Student: The target is a DUF3892 domain-containing protein from an Ignavibacteriota bacterium.

Target sequence: MSKNTLEREVIKIERNQRGEIVTLRNQFMGWSPVAVDYAIKHIEGGLYKYFVNIQNVGKIYLTVINENDKKIIRTDPSVVSRNLLEVLPSYVS

Starting minibinder: MILYEKIYKDKNGNEYDFRLEKVEGKNMTLYPVSVYITKDGKRGEIYFEITEDGEVEHPSELNVSNLTKKEIKKLKKKFLKKALKILKQ

This is the structural model for those sequences.
């Protein structure tokens, strides 16, 4: 097991038919896939950090924000104004 | 931290590489269970996480194409029991 198992790189996402991100993926890692609801619990519990690597931007951690009484996972808005999680390769399930 | 790791073989020669870990966060602890399965020359993985009170979180996603859903459920139950027994010690 890698010594960096506490930090999880997300390289692909999965969307529902309404276009909402519901799953985070990295096919090279055993934890993959993980439902967004669990990833939110992991972040809020301080267990795992999730991040993306974006070309010409670098490593950006994901954070949890509240929008309209709903928890949303996205790239840290204090680092980038756009949600760069949205630009990853995606599948509809 | 790896708490336990062992390779099991069944009567059909399938291999199960079982690993139980402890992961401590700021306000919670989880115990990941990974089982790497080799069957008929193909590899797969069962993964799930156990809470401190013994509940299963992060429903496992299965990558073993040559196992039925029933076989997968049976293996998850088996390795959950093994993990819980080790955690009692």

Tutor: Every structure and outcome here comes from a prediction model, with no binding measured.

Student: The first trial changes the binder's Gly25, in a loop grazing the target's Gly45, Gly46 and Leu47. Could Gly25Gln give a tighter hold?

Tutor: No, the predicted hold is far looser, with no reliable bound arrangement. The loop may need glycine's flexibility or small size. The starting sequence remains the working design.

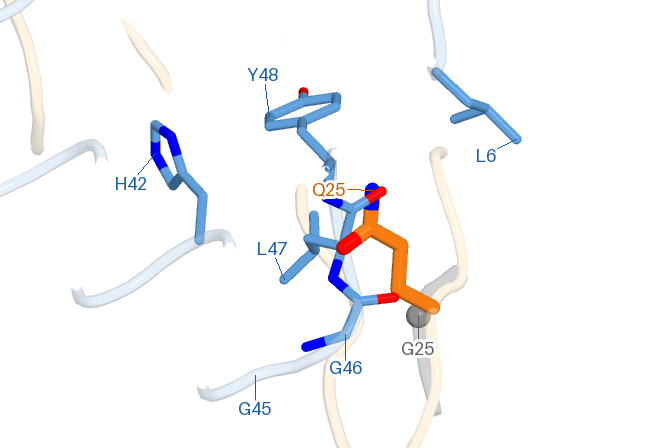
Gly25Gln near the target's Gly45, Gly46 and Leu47, with the old residue gray, the new one orange and target residues blue. Dashes in these pictures mark polar contacts in a single prediction; the discussion ignores those that don't recur across predictions.

Student: The binder's Leu30 rests against the target's Leu47. Is Leu30Phe neutral for binding?

Tutor: No, it is predicted to be very detrimental, leaving the binder's placement uncertain. Both residues are hydrophobic, so the rigid ring is probably too bulky here. Leucine stays.

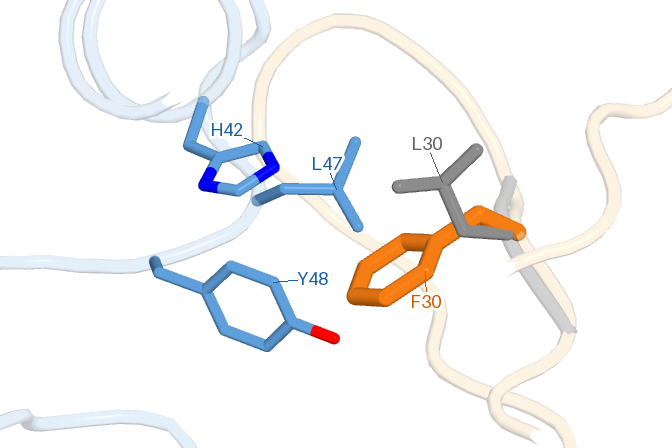
Leu30Phe with the target's His42, Leu47 and Tyr48.

Student: The binder's Asn27 makes a backbone hydrogen bond with the target's Gly45, and binder Glu45 brushes target Gly30. What would you expect from Asn27Pro with Glu45Arg?

Tutor: Probably much weaker binding, as the model finds no convincing complex, so both are dropped. Proline restricts the backbone and lacks an amide hydrogen, while arginine reverses a charge. Either could be responsible.

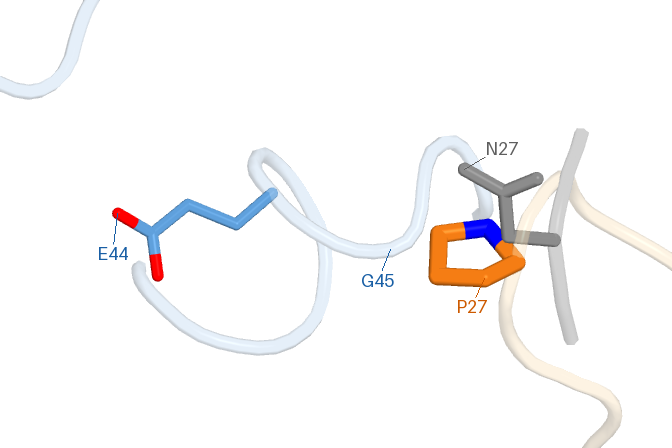
Asn27Pro beside the target's Glu44 and Gly45.

Student: The binder's Glu57 lies against the target's Tyr38. How would Glu57Leu change the interaction?

Tutor: It would weaken it greatly, by prediction, with no dependable docking. Leucine can pack on aromatic rings, but this spot may prefer a flexible, charged side chain. Glutamate is kept.

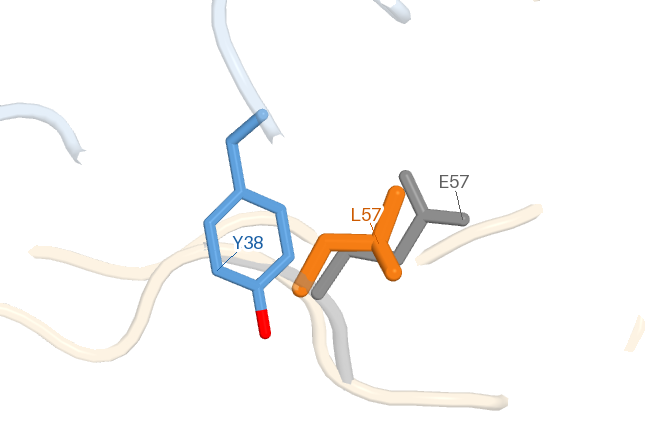
Glu57Leu beside the target's Tyr38.

Student: The binder's Glu49 forms a salt bridge with the target's Arg8, and both hydrogen-bonds to and packs against its Tyr48. How would Glu49Lys change engagement?

Tutor: It sharply weakens modelled engagement, and no clear complex emerges. Lysine likely replaces attraction to Arg8 with repulsion, so the change is discarded.

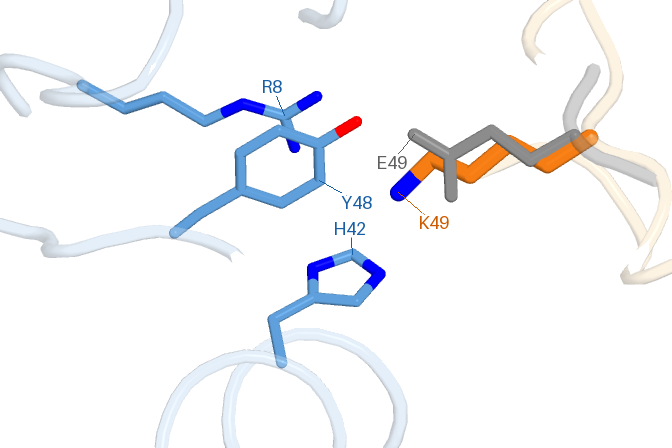
Glu49Lys with the target's Arg8, His42 and Tyr48.

Student: Back to the binder's Glu45, just touching the target's Gly30. Could Glu45Asp tighten the hold?

Tutor: No, the computed hold is looser and the placement unsure, so glutamate stays. So faint a contact explains little, though aspartate is generally less suited to a strand like this one.

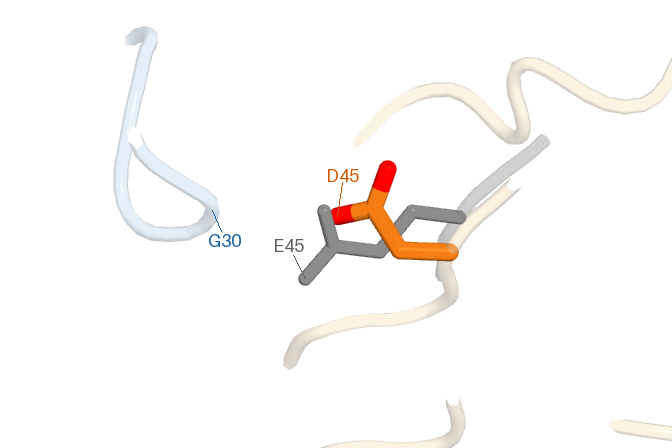
Glu45Asp near the target's Gly30.

Student: The binder's Ser60 sits in a strand without consistent target contact. Is Ser60Ala neutral?

Tutor: No, it is predicted to be beneficial, and it joins the working design. Alanine makes no consistent contact either, so the contacts don't explain the gain.

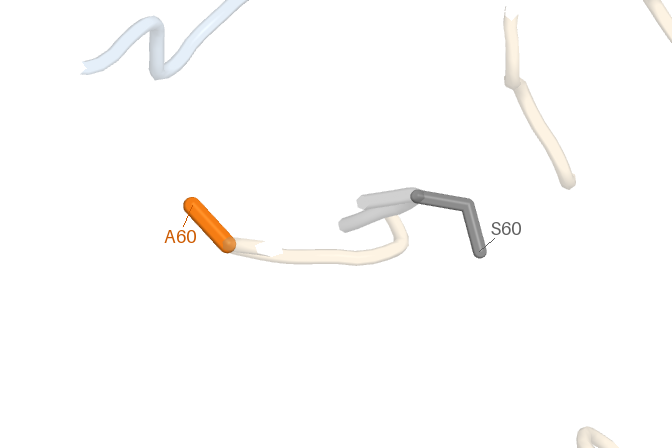
Ser60Ala, with no target residue close enough to draw.

Student: The binder's Tyr36 leans on the target's Met1, while binder Leu62 has no lasting contact. What would Tyr36Lys with Leu62Met do to binding strength?

Tutor: Probably strengthen it, says the model, and both are carried forward. Lys36 gives up the Met1 contact, and Met62 skims the target's Gln27, Met29 and Gly30. The binder's Glu49 swaps its hydrogen bond from target Tyr48 to His42, binder Glu57 gains a salt bridge with target Lys41, and binder His58 packs against target Tyr38. The face may seat better overall, but neither change can be credited alone.

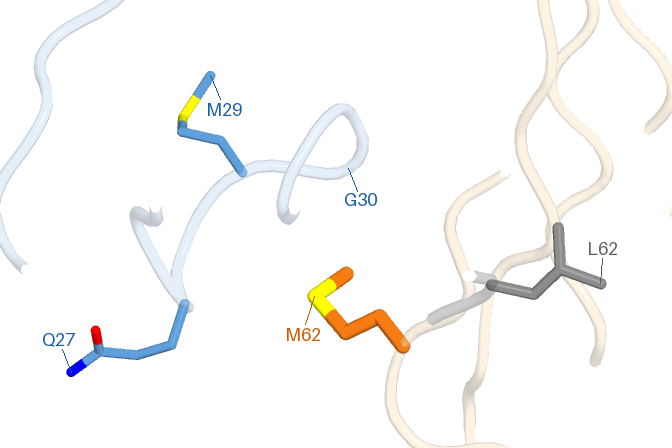
Leu62Met with the target's Gln27, Met29 and Gly30.

Student: The binder's loop residue Met28 sits against the target's Gly45 and Leu47. How would Met28Val change the interaction?

Tutor: It would strengthen it greatly, according to the prediction, and it enters the working design. Valine keeps both partners. The binder's Val23 now reaches target Leu6, and binder Lys26 settles on target Gly45 and Gly46, while binder Asn27 loses its packing and hydrogen bond with Gly45. The shorter side chain may let the loop fit more snugly.

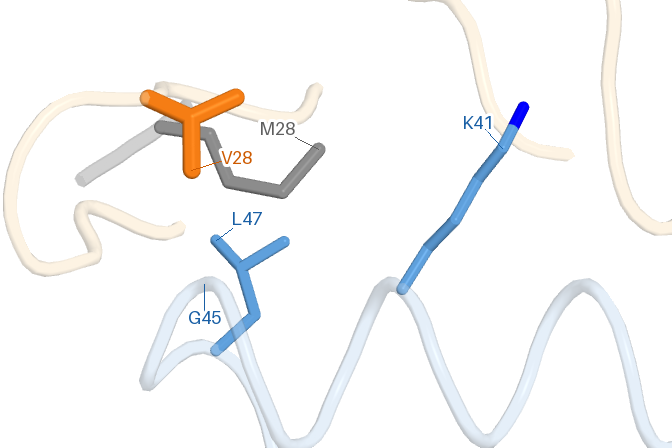
Met28Val with the target's Lys41, Gly45 and Leu47.

Student: The binder's Glu57 now has both the target's Tyr38 and Lys41 as partners. How would Glu57Pro change engagement?

Tutor: Predicted engagement falls steeply, without a trustworthy bound structure, so glutamate remains. Like leucine, proline cannot pair with Lys41, and it may also distort the strand.

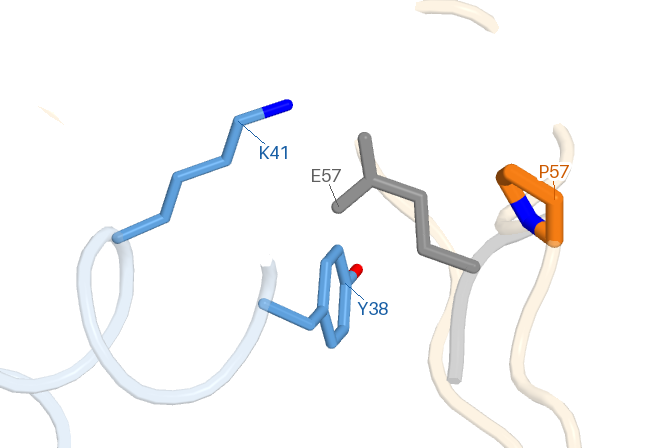
Glu57Pro with the target's Tyr38 and Lys41.

Student: The binder's Val23 contacts the target's Leu6, Leu47 and Tyr48. Binder His58 hydrogen-bonds to the backbone of target Trp31 and Pro33, and packs against Trp31, Val34, Tyr38 and His42. Could Val23His with His58Pro give a tighter hold?

Tutor: No, a far looser one is expected, and neither is kept. His23 touches and hydrogen-bonds to Tyr48 but loses both leucines, and Pro58 retains only Tyr38. Among other shifts, binder Glu61 gains a salt bridge with target Arg25, and binder Glu49 loses target His42. The lost contacts probably outweigh the new ones, though this trial cannot divide the blame.

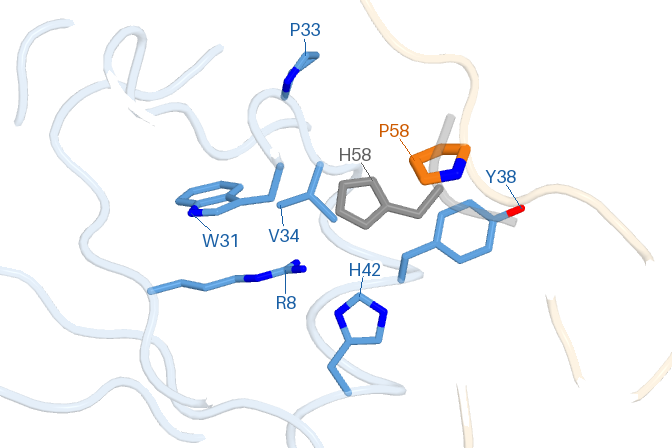
His58Pro with the target's Trp31, Pro33, Val34, Tyr38 and His42.

Student: The binder's Lys42 is in a strand, with no regular target partner. Is Lys42Ile neutral?

Tutor: No, it is modelled as strongly detrimental and is set aside. Isoleucine finds no partner either, and binder Val23 loses target Leu6. That hardly explains so large a drop, which may reflect an effect on the binder's own fold.

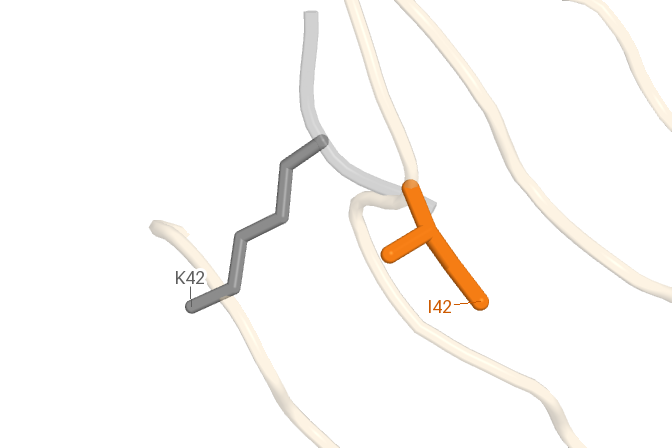
Lys42Ile, with no target residue near enough to show.

Student: In the working design, the binder's Met62 rests on the target's Met29. What would you expect from Met62Ser?

Tutor: Probably much weaker binding, on this prediction, so methionine stays. Serine makes no stable contact. Leucine made none either, which suggests that methionine's long, flexible side chain is what reaches Met29.

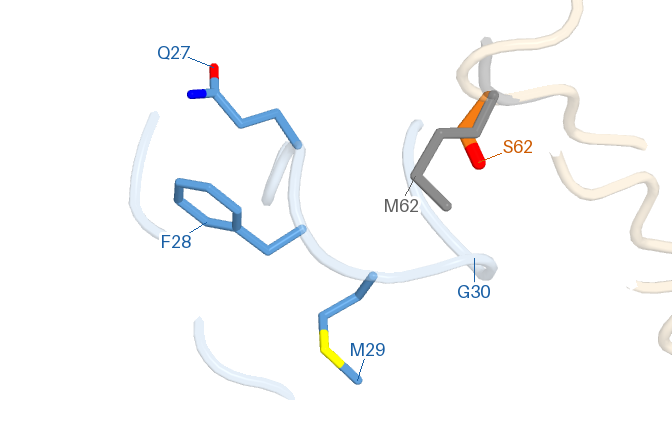
Met62Ser with the target's Gln27, Phe28, Met29 and Gly30.

Student: The binder's Pro32, in a strand, lightly touches the target's Tyr48. How would Pro32Val change the interaction?

Tutor: It would weaken it greatly in the model, so proline is retained. Valine touches Tyr48 just as lightly, while binder Val23 again loses target Leu6. The contacts say little, but proline may set the strand's shape.

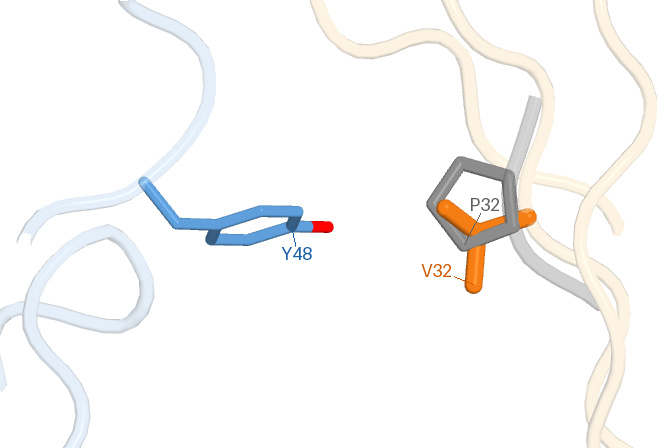
Pro32Val beside the target's Tyr48.

Student: The binder's Ala60 now skims the target's Gly30, Trp31, Ser32 and Pro33. How would Ala60Asp change engagement?

Tutor: It weakens computed engagement severely, and the binder has no well-defined position. Alanine stays. Since it also beat serine, the site probably prefers something small and nonpolar, and a charge there could be costly to shield from water.

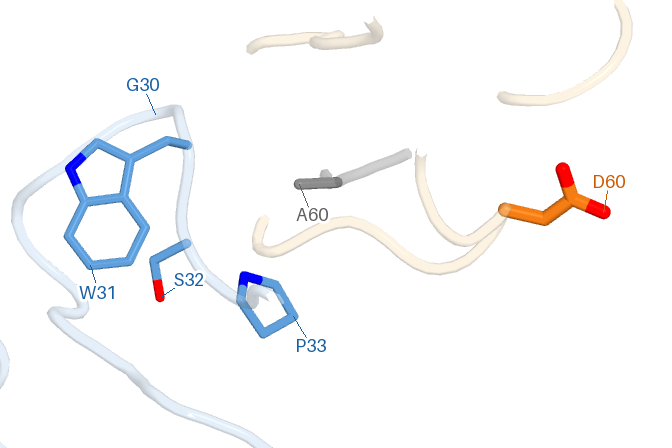
Ala60Asp with the target's Gly30, Trp31, Ser32 and Pro33.

Student: The binder's His58 still has its two backbone partners, the target's Trp31 and Pro33, and its packing around Tyr38. Could His58Pro alone tighten the hold?

Tutor: No, the predicted hold is far looser, so histidine stays. Pro58 keeps only Tyr38. Binder Glu49 and Glu57 find other hydrogen bonds, but the salt bridge to target Lys41 goes, as does binder Met62's contact with target Met29. This change is damaging even without Val23His, probably because histidine's ring both packs and hydrogen-bonds.

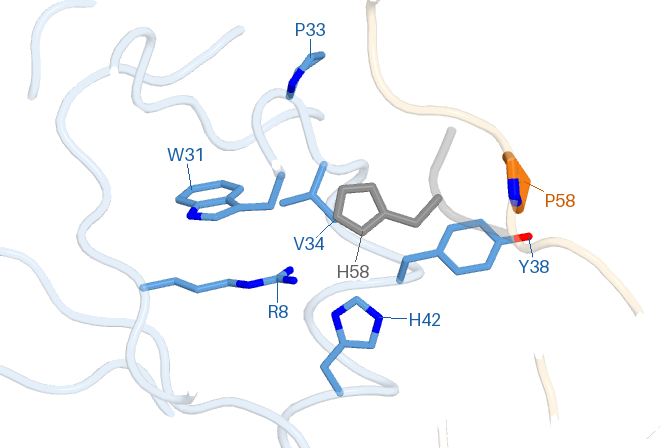
His58Pro alone, with the target's Trp31, Pro33, Val34, Tyr38 and His42.

Student: Which design comes out best overall?

Tutor: The one carrying Met28Val, Tyr36Lys, Ser60Ala and Leu62Met. It is predicted to bind far better than the start, with a confidently modelled interface.

Final sequence: MILYEKIYKDKNGNEYDFRLEKVEGKNVTLYPVSVKITKDGKRGEIYFEITEDGEVEHPAEMNVSNLTKKEIKKLKKKFLKKALKILKQ

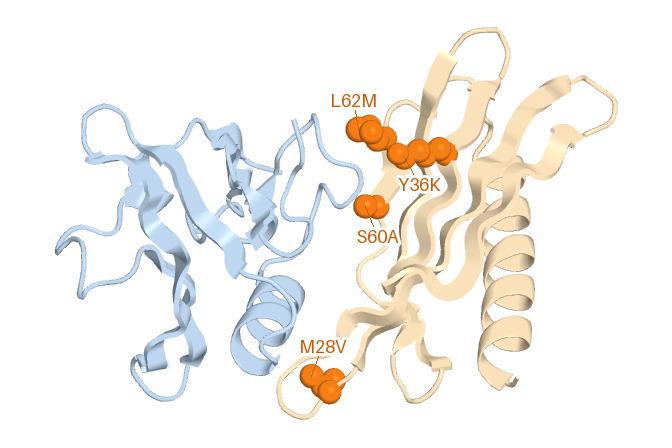
The final complex, with the target pale blue, the binder pale orange and side chains that differ from the start as orange spheres.

Student: So what does this target want from a binder?

Tutor: Around the target's Leu47, the predictions favor modest hydrophobic side chains at binder positions 23, 28 and 30, with valine preferred to methionine at 28 and leucine to phenylalanine at 30. The binder's loop keeps Gly25, and its Lys26 makes a backbone hydrogen bond with target Gly45.

They favor glutamate at binder 49, facing target Arg8 and His42, and at binder 57, facing target Tyr38 and Lys41. Binder Tyr47, never varied, also hydrogen-bonds to Arg8 and packs against target Gly30 and Trp31. Along the target's loop from Met29 to Val34, they favor the binder's histidine at 58, small alanine at 60 and methionine at 62.

In the binder, they argue against extra bulk at 25 or 30, a positive charge at 49, aspartate at 45 or 60, and proline at 57 or 58. They also favor keeping its Pro32 and Lys42, although these make little or no contact with the target.